Stepwise substitutions in an antibody Fv against an F5/8 type C domain-containing protein

The target was the F5/8 type C domain-containing protein from Panheteroptera, possibly a single domain of it.

Target sequence: MDLINNISVSSVLNRDSKTFGKKNIIDGSSDTCWHSAEGTPQWVKFSFKEDVTIKGFEIQFQGGFAGKQCTFKNHTAHNEEEQFYSEDINGVQKFLLTKPMAGNIFSFHFETSTDFFGRIVIYGVKFLFDDS

Starting Fv, numbered sequentially along each chain: VH: EVQLQESGPSLVKPSQTLSLTCSVTGDSTANGFLSWIRKFPGNKLEYMGYIIFLGVTYYHPSLKSRISITRDTSKNQHYLQLSSVTTEDTATYYCANLGRGYWGEGTLVTVSA VL: DIVLTQSPATLSVTPGDSVSLSCRASQSISNKLHWYQQKSHESPRLLIKYASQRLSGIPSRFSGSGSGTDFTLSINSVETEDFGMYFCQQSEDEPYTFGGGTKLEIK

Co-folded model of the target and the binder:
């Protein structure tokens, strides 16, 4: 489902967007990734073509470069956010929000990483929408 | 517990290829980003290059023409090859996951006729 | 390549002394300067990341400061276990580079 209008990211390793760029986050391939540069925080921002209601999300990190203290933020007219804590594993991790968030601009913020230097590697993000 | 261990010959002749293996045991997340670093006599450290889980490599420009870093994920091993060595390549060689703070014990390689 | 210059090359001190180790970069590296300790017959250990952020388990007598081109590692009241080599490393630009090291030795 092509609901996403735009993606932006805080940084890309060596500024190599062809190899590690933002589009790899939603291309459905586990052979491609977004790889951030060093530093904290790292973030990913999604804009949707229309308002959506998000009840959760799935993220697949590369182990060793996983978000540790993470925040999901709704930028649409509200200062809604929810902290979540991911495991340092390669597998897809599913997170359910305590309350669904409605809007069209959302971001993940990785305040800390399992990498000492703050790097984040994401193979994919999948949003779970509320079907109401 | 994650452990990194370098192995390979301790003596290499000039003009030959230096080949080292880094074996990773324990948590497989240590395989995600692995660096090779060497320490020369006199305590000078040089960052040689790295390989990430997807196989993408980076090499120090001064070594680019003669270095190769590869991996075998099924064996949890990483490999360093440095061709056309000279006595100036005599050093202790380390493999490391700097982002997790894991270093191998290091292995001294002497290049001598 | 970004050159890191460490001074002094050697510090000879008595346990209990407080010391400062200098690292200067050939160009600005903002705060992307990291400090390692290497004791005899051991592998390097990261002490301080990003100029001033001490890693968990590192004694509070270690502290780091600086930004841009001038950085300092301070050890308040040196203990006998602190003797060894200290290296700075930058991660602003590839290739990552290390300083030449400072040897901290007993007087």
């Amino acid at each position: 489902m092509d609901l996403i209008n735009n993606i932006s990211v805080s940084s890309v390793l060596n500024r190599d967007s062809k190899t590690f760029g933002k589009k790899n986050i939603i291309d459905g391939s586990s052979d491609t990734c977004w790889h951030s540069a060093e530093g904290t925080p790292q973030w990913v921002k999604f804009s949707f073509k229309e308002d959506v209601t998000i009840k959760g999300f799935e993220i697949q990190f590369q182990g060793g470069f996983a978000g540790k203290q993470c925040t999901f933020k709704n930028h649409t007219a509200h200062n809604e956010e929810e902290q979540f804590y991911s495991e340092d594993i390669n597998g897809v991790q599913k997170f359910l929000l305590t309350k669904p968030m409605a809007g069209n601009i959302f971001s993940f913020h990785f305040e800390t990483s399992t990498d000492f230097f703050g790097r984040i590697v994401i193979y994919g993000v999948k949003f779970l929408f509320d079907d109401s | 517990e994650v452990q990194l261990q370098e192995s390979g010959p301790s003596l290499v002749k000039p003009s030959q290829t230096l080949s080292l293996t880094c074996s990773v045991t324990g948590d497989s997340t240590a395989n995600g980003f692995l660096s090779w670093i060497r320490k020369f006599p006199g305590n000078k450290l040089e960052y040689m290059g790295y390989i990430i889980f997807l196989g993408v490599t980076y090499y120090h420009p001064s070594l680019k023409s003669r270095i190769s870093i590869t991996r075998d994920t099924s064996k949890n091993q990483h490999y360093l090859q440095l061709s056309s060595v000279t006595t100036e390549d005599t050093a202790t060689y380390y493999c490391a996951n700097l982002g997790r703070g894991y270093w191998g014990e290091g292995t001294l390689v002497t290049v001598s006729a | 390549d970004i050159v890191l210059t460490q001074s002094p090359a050697t510090l000879s001190v008595t346990p209990g002394d407080s010391v400062s180790l200098s690292c200067r970069a050939s160009q600005s590296i903002s705060n992307k300067l990291h400090w390692y300790q290497q004791k005899s017959h051991e592998s390097p250990r990261l002490l301080i990341k990003y100029a001033s952020q001490r890693l968990s388990g590192i004694p509070s007598r270690f502290s780091g400061s600086g930004s841009g081109t001038d950085f300092t590692l301070s050890i308040n009241s040196v203990e006998t276990e602190d003797f060894g080599m200290y290296f700075c490393q930058q991660s602003e630009d590839e290739p990552y580079t290390f300083g030449g090291g400072t040897k901290l030795e007993i007087k």

All structures and binding effects described here were computed, and experiments would be needed to confirm them.

The first step combined VH V56G and VH L98H and was predicted to bind far more weakly than the starting design. VH Val56 in CDR-H2 had rested against target Phe20, while VH Leu98 in CDR-H3 had only grazed target Phe116 and Phe117. The variant could not be placed reliably. Glycine may have removed useful hydrophobic contact, but neither swap was tested alone.

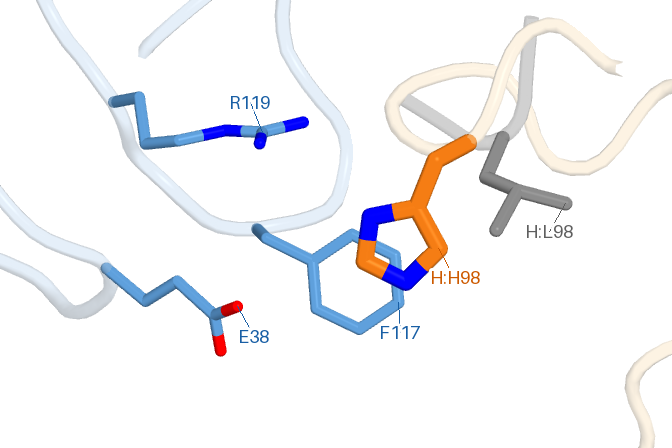
VH L98H near target Glu38, Phe117 and Arg119, with the old side chain gray, the new one orange and target residues blue. These views use one predicted model apiece and draw its polar contacts as dashes; only those that persist from model to model count as bonds in the text.

Pairing VH G99W with VL Y50V ranked far lower. VH Gly99 had formed a main-chain hydrogen bond with target Phe116, and VL Tyr50 in CDR-L2 had contacted target Glu38, Gly39 and Phe117. No dependable pose emerged. Crowding by tryptophan and loss of the tyrosine ring were both plausible causes.

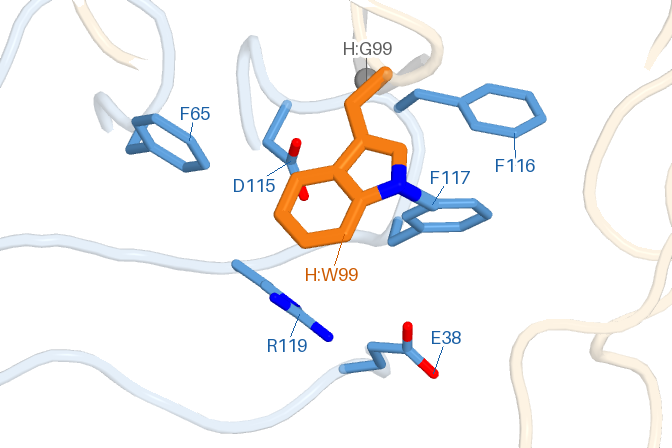
VH G99W with target Glu38, Phe65, Phe116 and Phe117.

VH F33W, in CDR-H1, was predicted to boost binding. Phenylalanine had packed against target Phe65 and Arg119; tryptophan kept these partners and also reached Leu13 and His35. The larger ring probably filled the space between these loops more completely. This variant became the parent sequence.

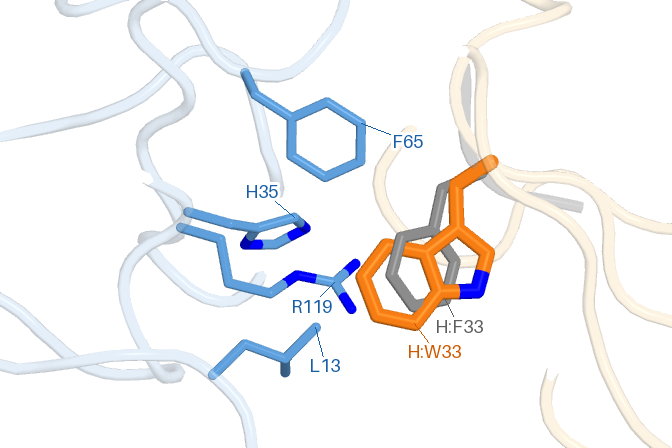
VH F33W with target Leu13, His35, Phe65 and Arg119.

Together, VH L98K and VH G99Q were expected to reduce affinity relative to the parent sequence. The lysine formed a salt bridge with target Glu38 and packed on Phe117, but lay near the like-charged Arg119. The glutamine preserved the main-chain bond to target Phe116 and added contacts with Gly64, Phe65 and Asp115, while VH Leu54 left target Cys33. Repulsion or the cost of burying polar groups may have outweighed the gains.

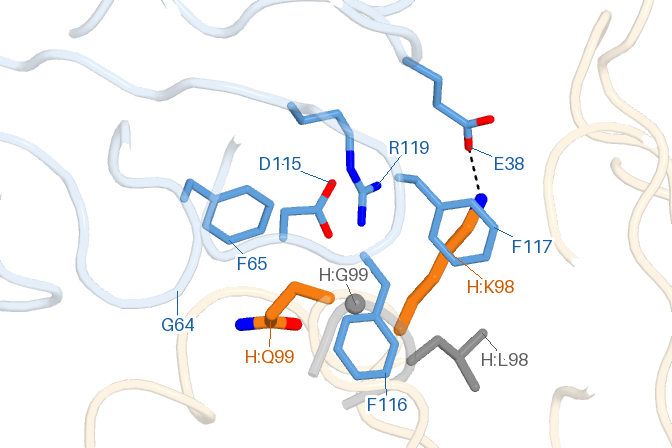
VH L98K and G99Q with target Glu38, Phe65, Asp115, Phe116 and Arg119.

A variant carrying VH Y50I and VH R100G ranked lower. VH Tyr50 had only brushed target Leu13 and Asn14, and isoleucine made no lasting contact. Glycine gave up both the salt bridge from VH Arg100 to target Asp88 and its packing on Gly64, and the acidic VH Asp27 now lay near Asp88. The lost charge pair was the likelier cause.

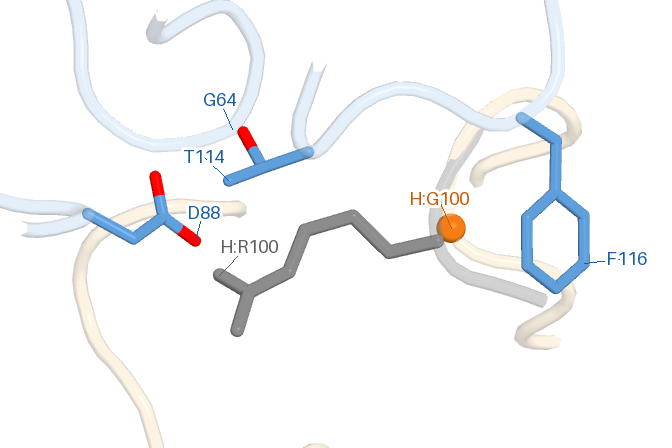
VH R100G with target Gly64, Asp88, Thr114 and Phe116.

With VH F53L and VL S91R, the Fv was predicted to bind much more tightly. In CDR-L3, arginine turned the serine's hydrogen bond to target Glu38 into a salt bridge and packed on Phe117, despite the nearby Arg119. In CDR-H2, leucine kept target Gln62 and exchanged Tyr123 for Val121, while VH Leu54 shifted from target Cys33 to Phe20. A long cation suited a site offering both an acid and an aromatic ring, although the swaps' contributions could not be separated. Both entered the parent sequence.

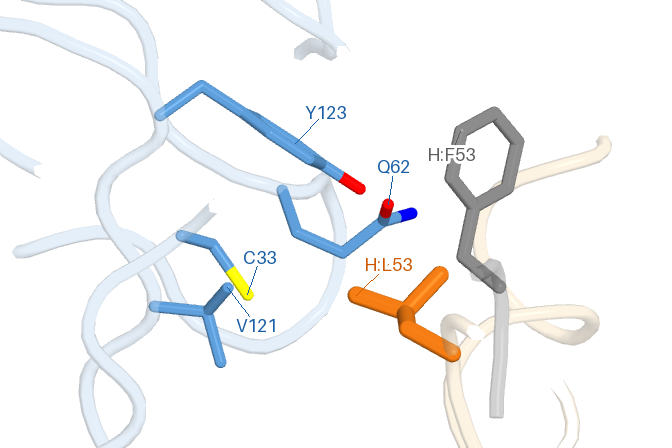
VH F53L with target Cys33, Gln62, Val121 and Tyr123.

The next step joined VH G32R, Y50F and G99P with VL Y50T and was predicted to diminish binding greatly. The modelled pose was unreliable. VH Gly32 and Tyr50 had made only marginal contacts. Proline lacks an amide hydrogen and restricts the backbone, so it may have disturbed the bond to target Phe116, while threonine could hardly replace the VL Tyr50 ring against target Phe117.

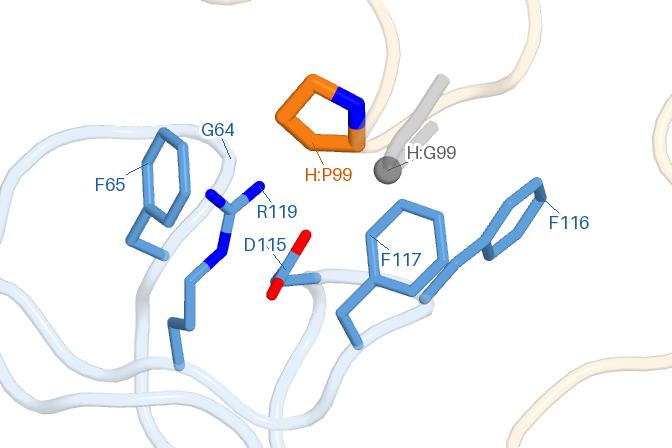
VH G99P with target Gly64, Phe65, Phe116 and Phe117.

VH N31G together with VL K49R, Y50W and Y96N was expected to enhance affinity. VL Trp50 packed on target Gly39 and Phe117, giving up the tyrosine's hydrogen bonds to Glu38 and Phe117. In the framework, VL Arg49 retained the lysine's bond to the target Phe116 backbone, and VL Leu46 gained contact with Phe117. VH position 31 stayed clear of the target, and VL position 96 lost a faint contact with Glu38. Better enclosure of target Phe117 may explain the result, though no swap was isolated. All four were carried forward.

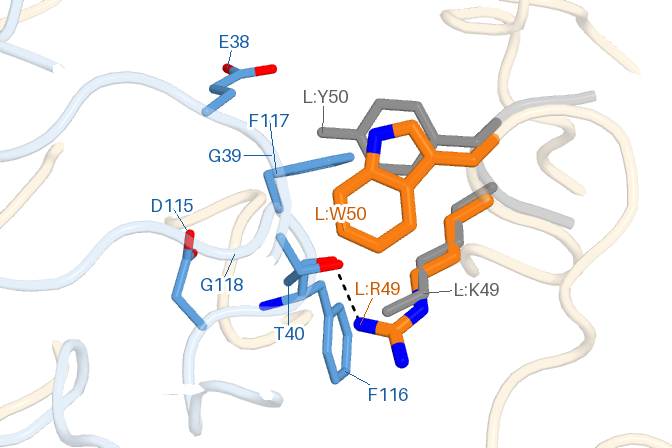
VL Y50W and K49R with target Glu38, Gly39, Phe116 and Phe117.

VH L54F left predicted binding essentially unchanged and was not kept. Leucine had packed on target Phe20, and phenylalanine additionally reached Asp31, Thr32, Cys33 and Tyr123. New hydrogen bonds also appeared from VH Thr29 and Trp33. The contacts did not explain why this larger footprint brought no advantage.

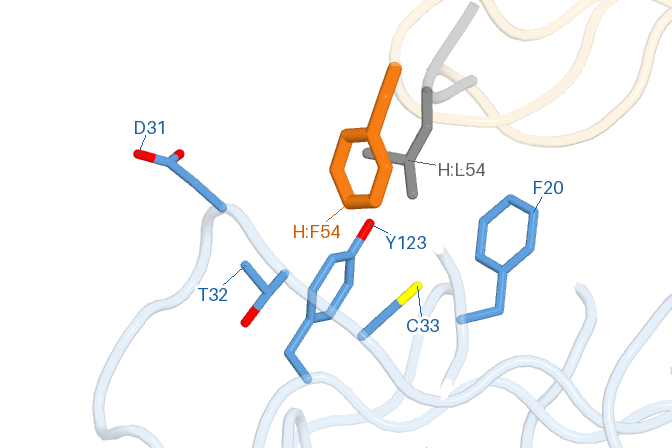
VH L54F with target Phe20, Asp31, Thr32, Cys33 and Tyr123.

The CDR-L1 swap VL K32R ranked level with the parent sequence, which was retained. Lysine had made no persistent contact, and arginine only skimmed target Glu38 and Gly39, apparently too loosely to matter.

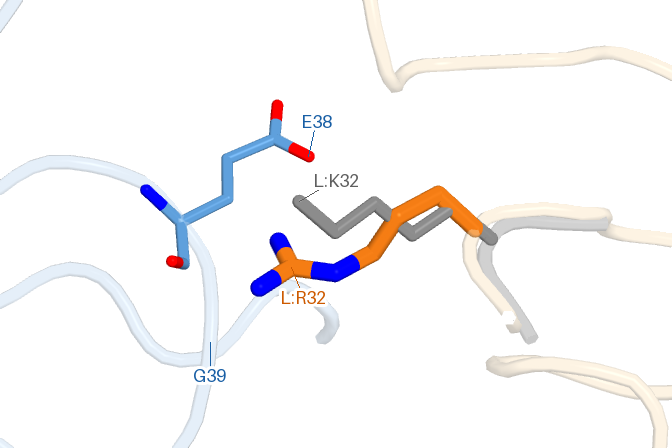
VL K32R with target Glu38 and Gly39.

Combining VL H34R and VL R91F was expected to reduce affinity sharply. VL Arg34 kept the histidine's packing on target Phe117 and took over the salt bridge to Glu38. VL Phe91 merely lay against that acid and no longer packed on Phe117. Relocating the charge did not preserve predicted binding, perhaps because arginine fitted poorly at position 34 or because the ring shielded the carboxylate from water.

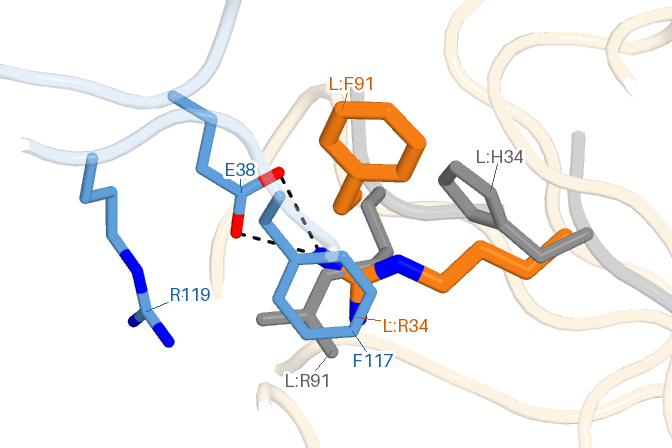
VL R91F and H34R with target Glu38, Phe117 and Arg119.

VH Y50L, L54R and G99T, made with VL R91Y, ranked far below the parent sequence. No trustworthy complex was obtained. Besides altering the marginal VH Tyr50, the swaps placed a charge where VH Leu54 had met target Phe20, added a branched side chain beside target Phe116, and removed the cation paired with target Glu38. Any of these could have contributed.

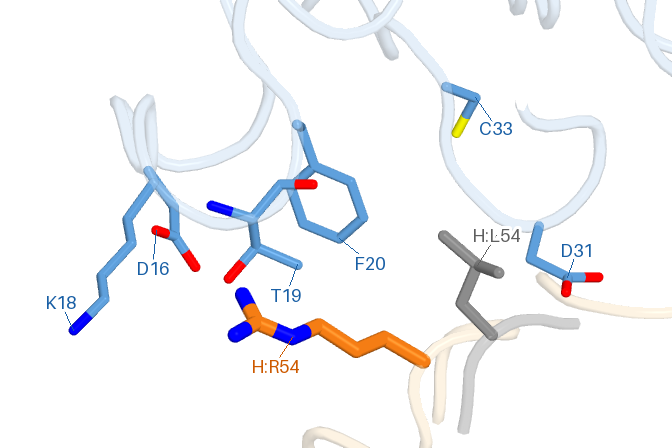
VH L54R, with the variant laid onto the earlier design's pose, near target Asp16, Lys18, Phe20 and Asp31.

Predicted affinity was about the same after VL E94D, so the swap was not adopted. Both acids made only glancing contact with target Asn14, suggesting that side-chain length mattered little at this edge of CDR-L3.

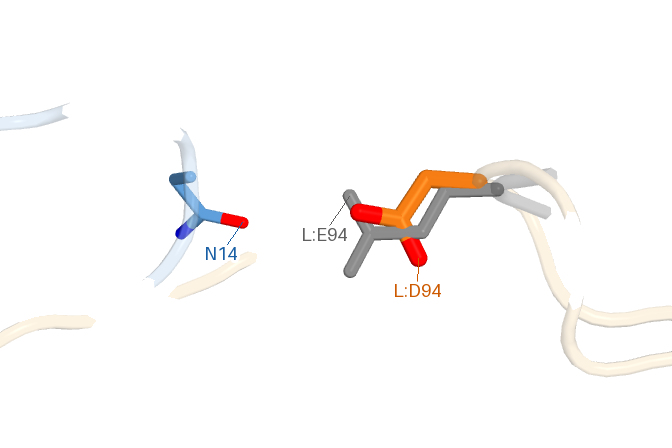
VL E94D with target Asn14.

An Fv bearing VH T29S, G32S and Y50E and VL R91N was predicted to bind far more weakly. VH Ser29 loosened the threonine's packing on target Gly63, and VH positions 32 and 50 lost their faint contacts. Short, neutral VL Asn91 could form no salt bridge and scarcely reached target Glu38 or Phe117. This loss probably mattered, as each replacement of VL Arg91 accompanied a steep decline, though always alongside other swaps.

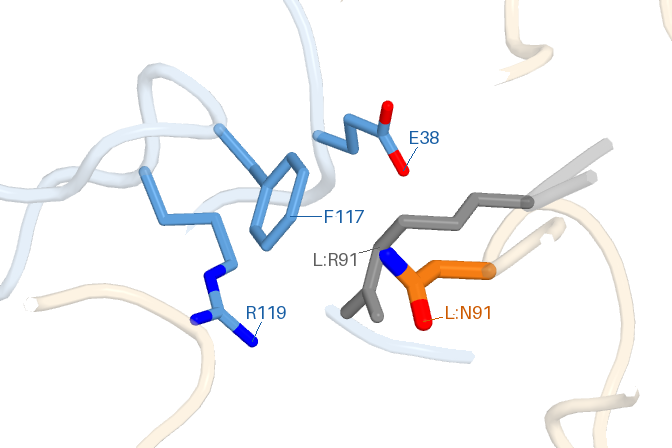
VL R91N with target Glu38, Phe117 and Arg119.

VL I29V made no appreciable difference to the ranking and was not retained. Neither side chain at this CDR-L1 position engaged the target.

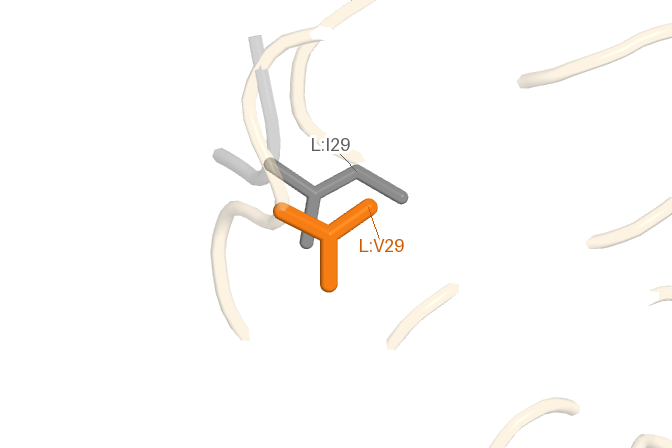
VL I29V, with no target residue close enough to be drawn.

The best design carried VH N31G, F33W and F53L and VL K49R, Y50W, S91R and Y96N. It was predicted to bind much more tightly than the starting Fv, with a confidently modelled interface.

Final sequence: VH: EVQLQESGPSLVKPSQTLSLTCSVTGDSTAGGWLSWIRKFPGNKLEYMGYIILLGVTYYHPSLKSRISITRDTSKNQHYLQLSSVTTEDTATYYCANLGRGYWGEGTLVTVSA VL: DIVLTQSPATLSVTPGDSVSLSCRASQSISNKLHWYQQKSHESPRLLIRWASQRLSGIPSRFSGSGSGTDFTLSINSVETEDFGMYFCQQREDEPNTFGGGTKLEIK

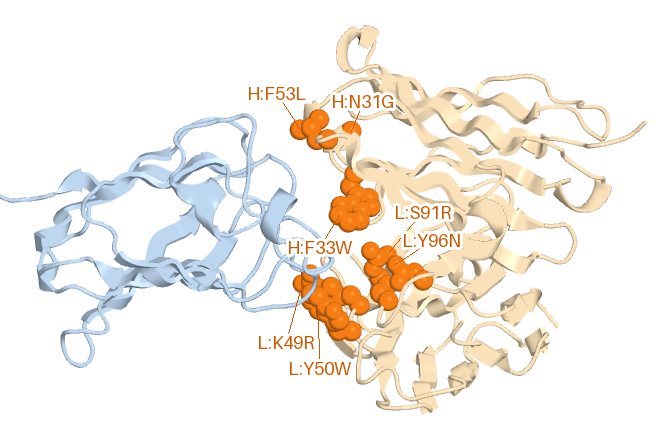
The final complex, with the target pale blue, the binder pale orange and side chains that differ from the start as orange spheres.

Overall, the predictions favored enclosing the target's Phe116–Phe117 loop with aromatic and aliphatic side chains at VL His34, Leu46, Trp50 and Leu55, while VL Arg49 and VH Gly99 bonded to its backbone. They favored arginines at VL 91 and VH 100, opposite target Glu38 and Asp88. Tryptophan at VH 33, against target Leu13, His35, Phe65 and Arg119, was the only gain traced to a single swap. Hydrophobic VH Ile52, Leu54 and Val56 covered target Phe20, with VH Leu53 and Thr29 resting on target Gln62 and Gly63.

The predictions disfavored combinations that replaced VH Gly99, removed either salt-bridging arginine, or put a small side chain at VL 50 or VH 56, although none of these changes was tested alone. Conservative swaps at the periphery, and a larger ring at VH 54, offered no predicted benefit.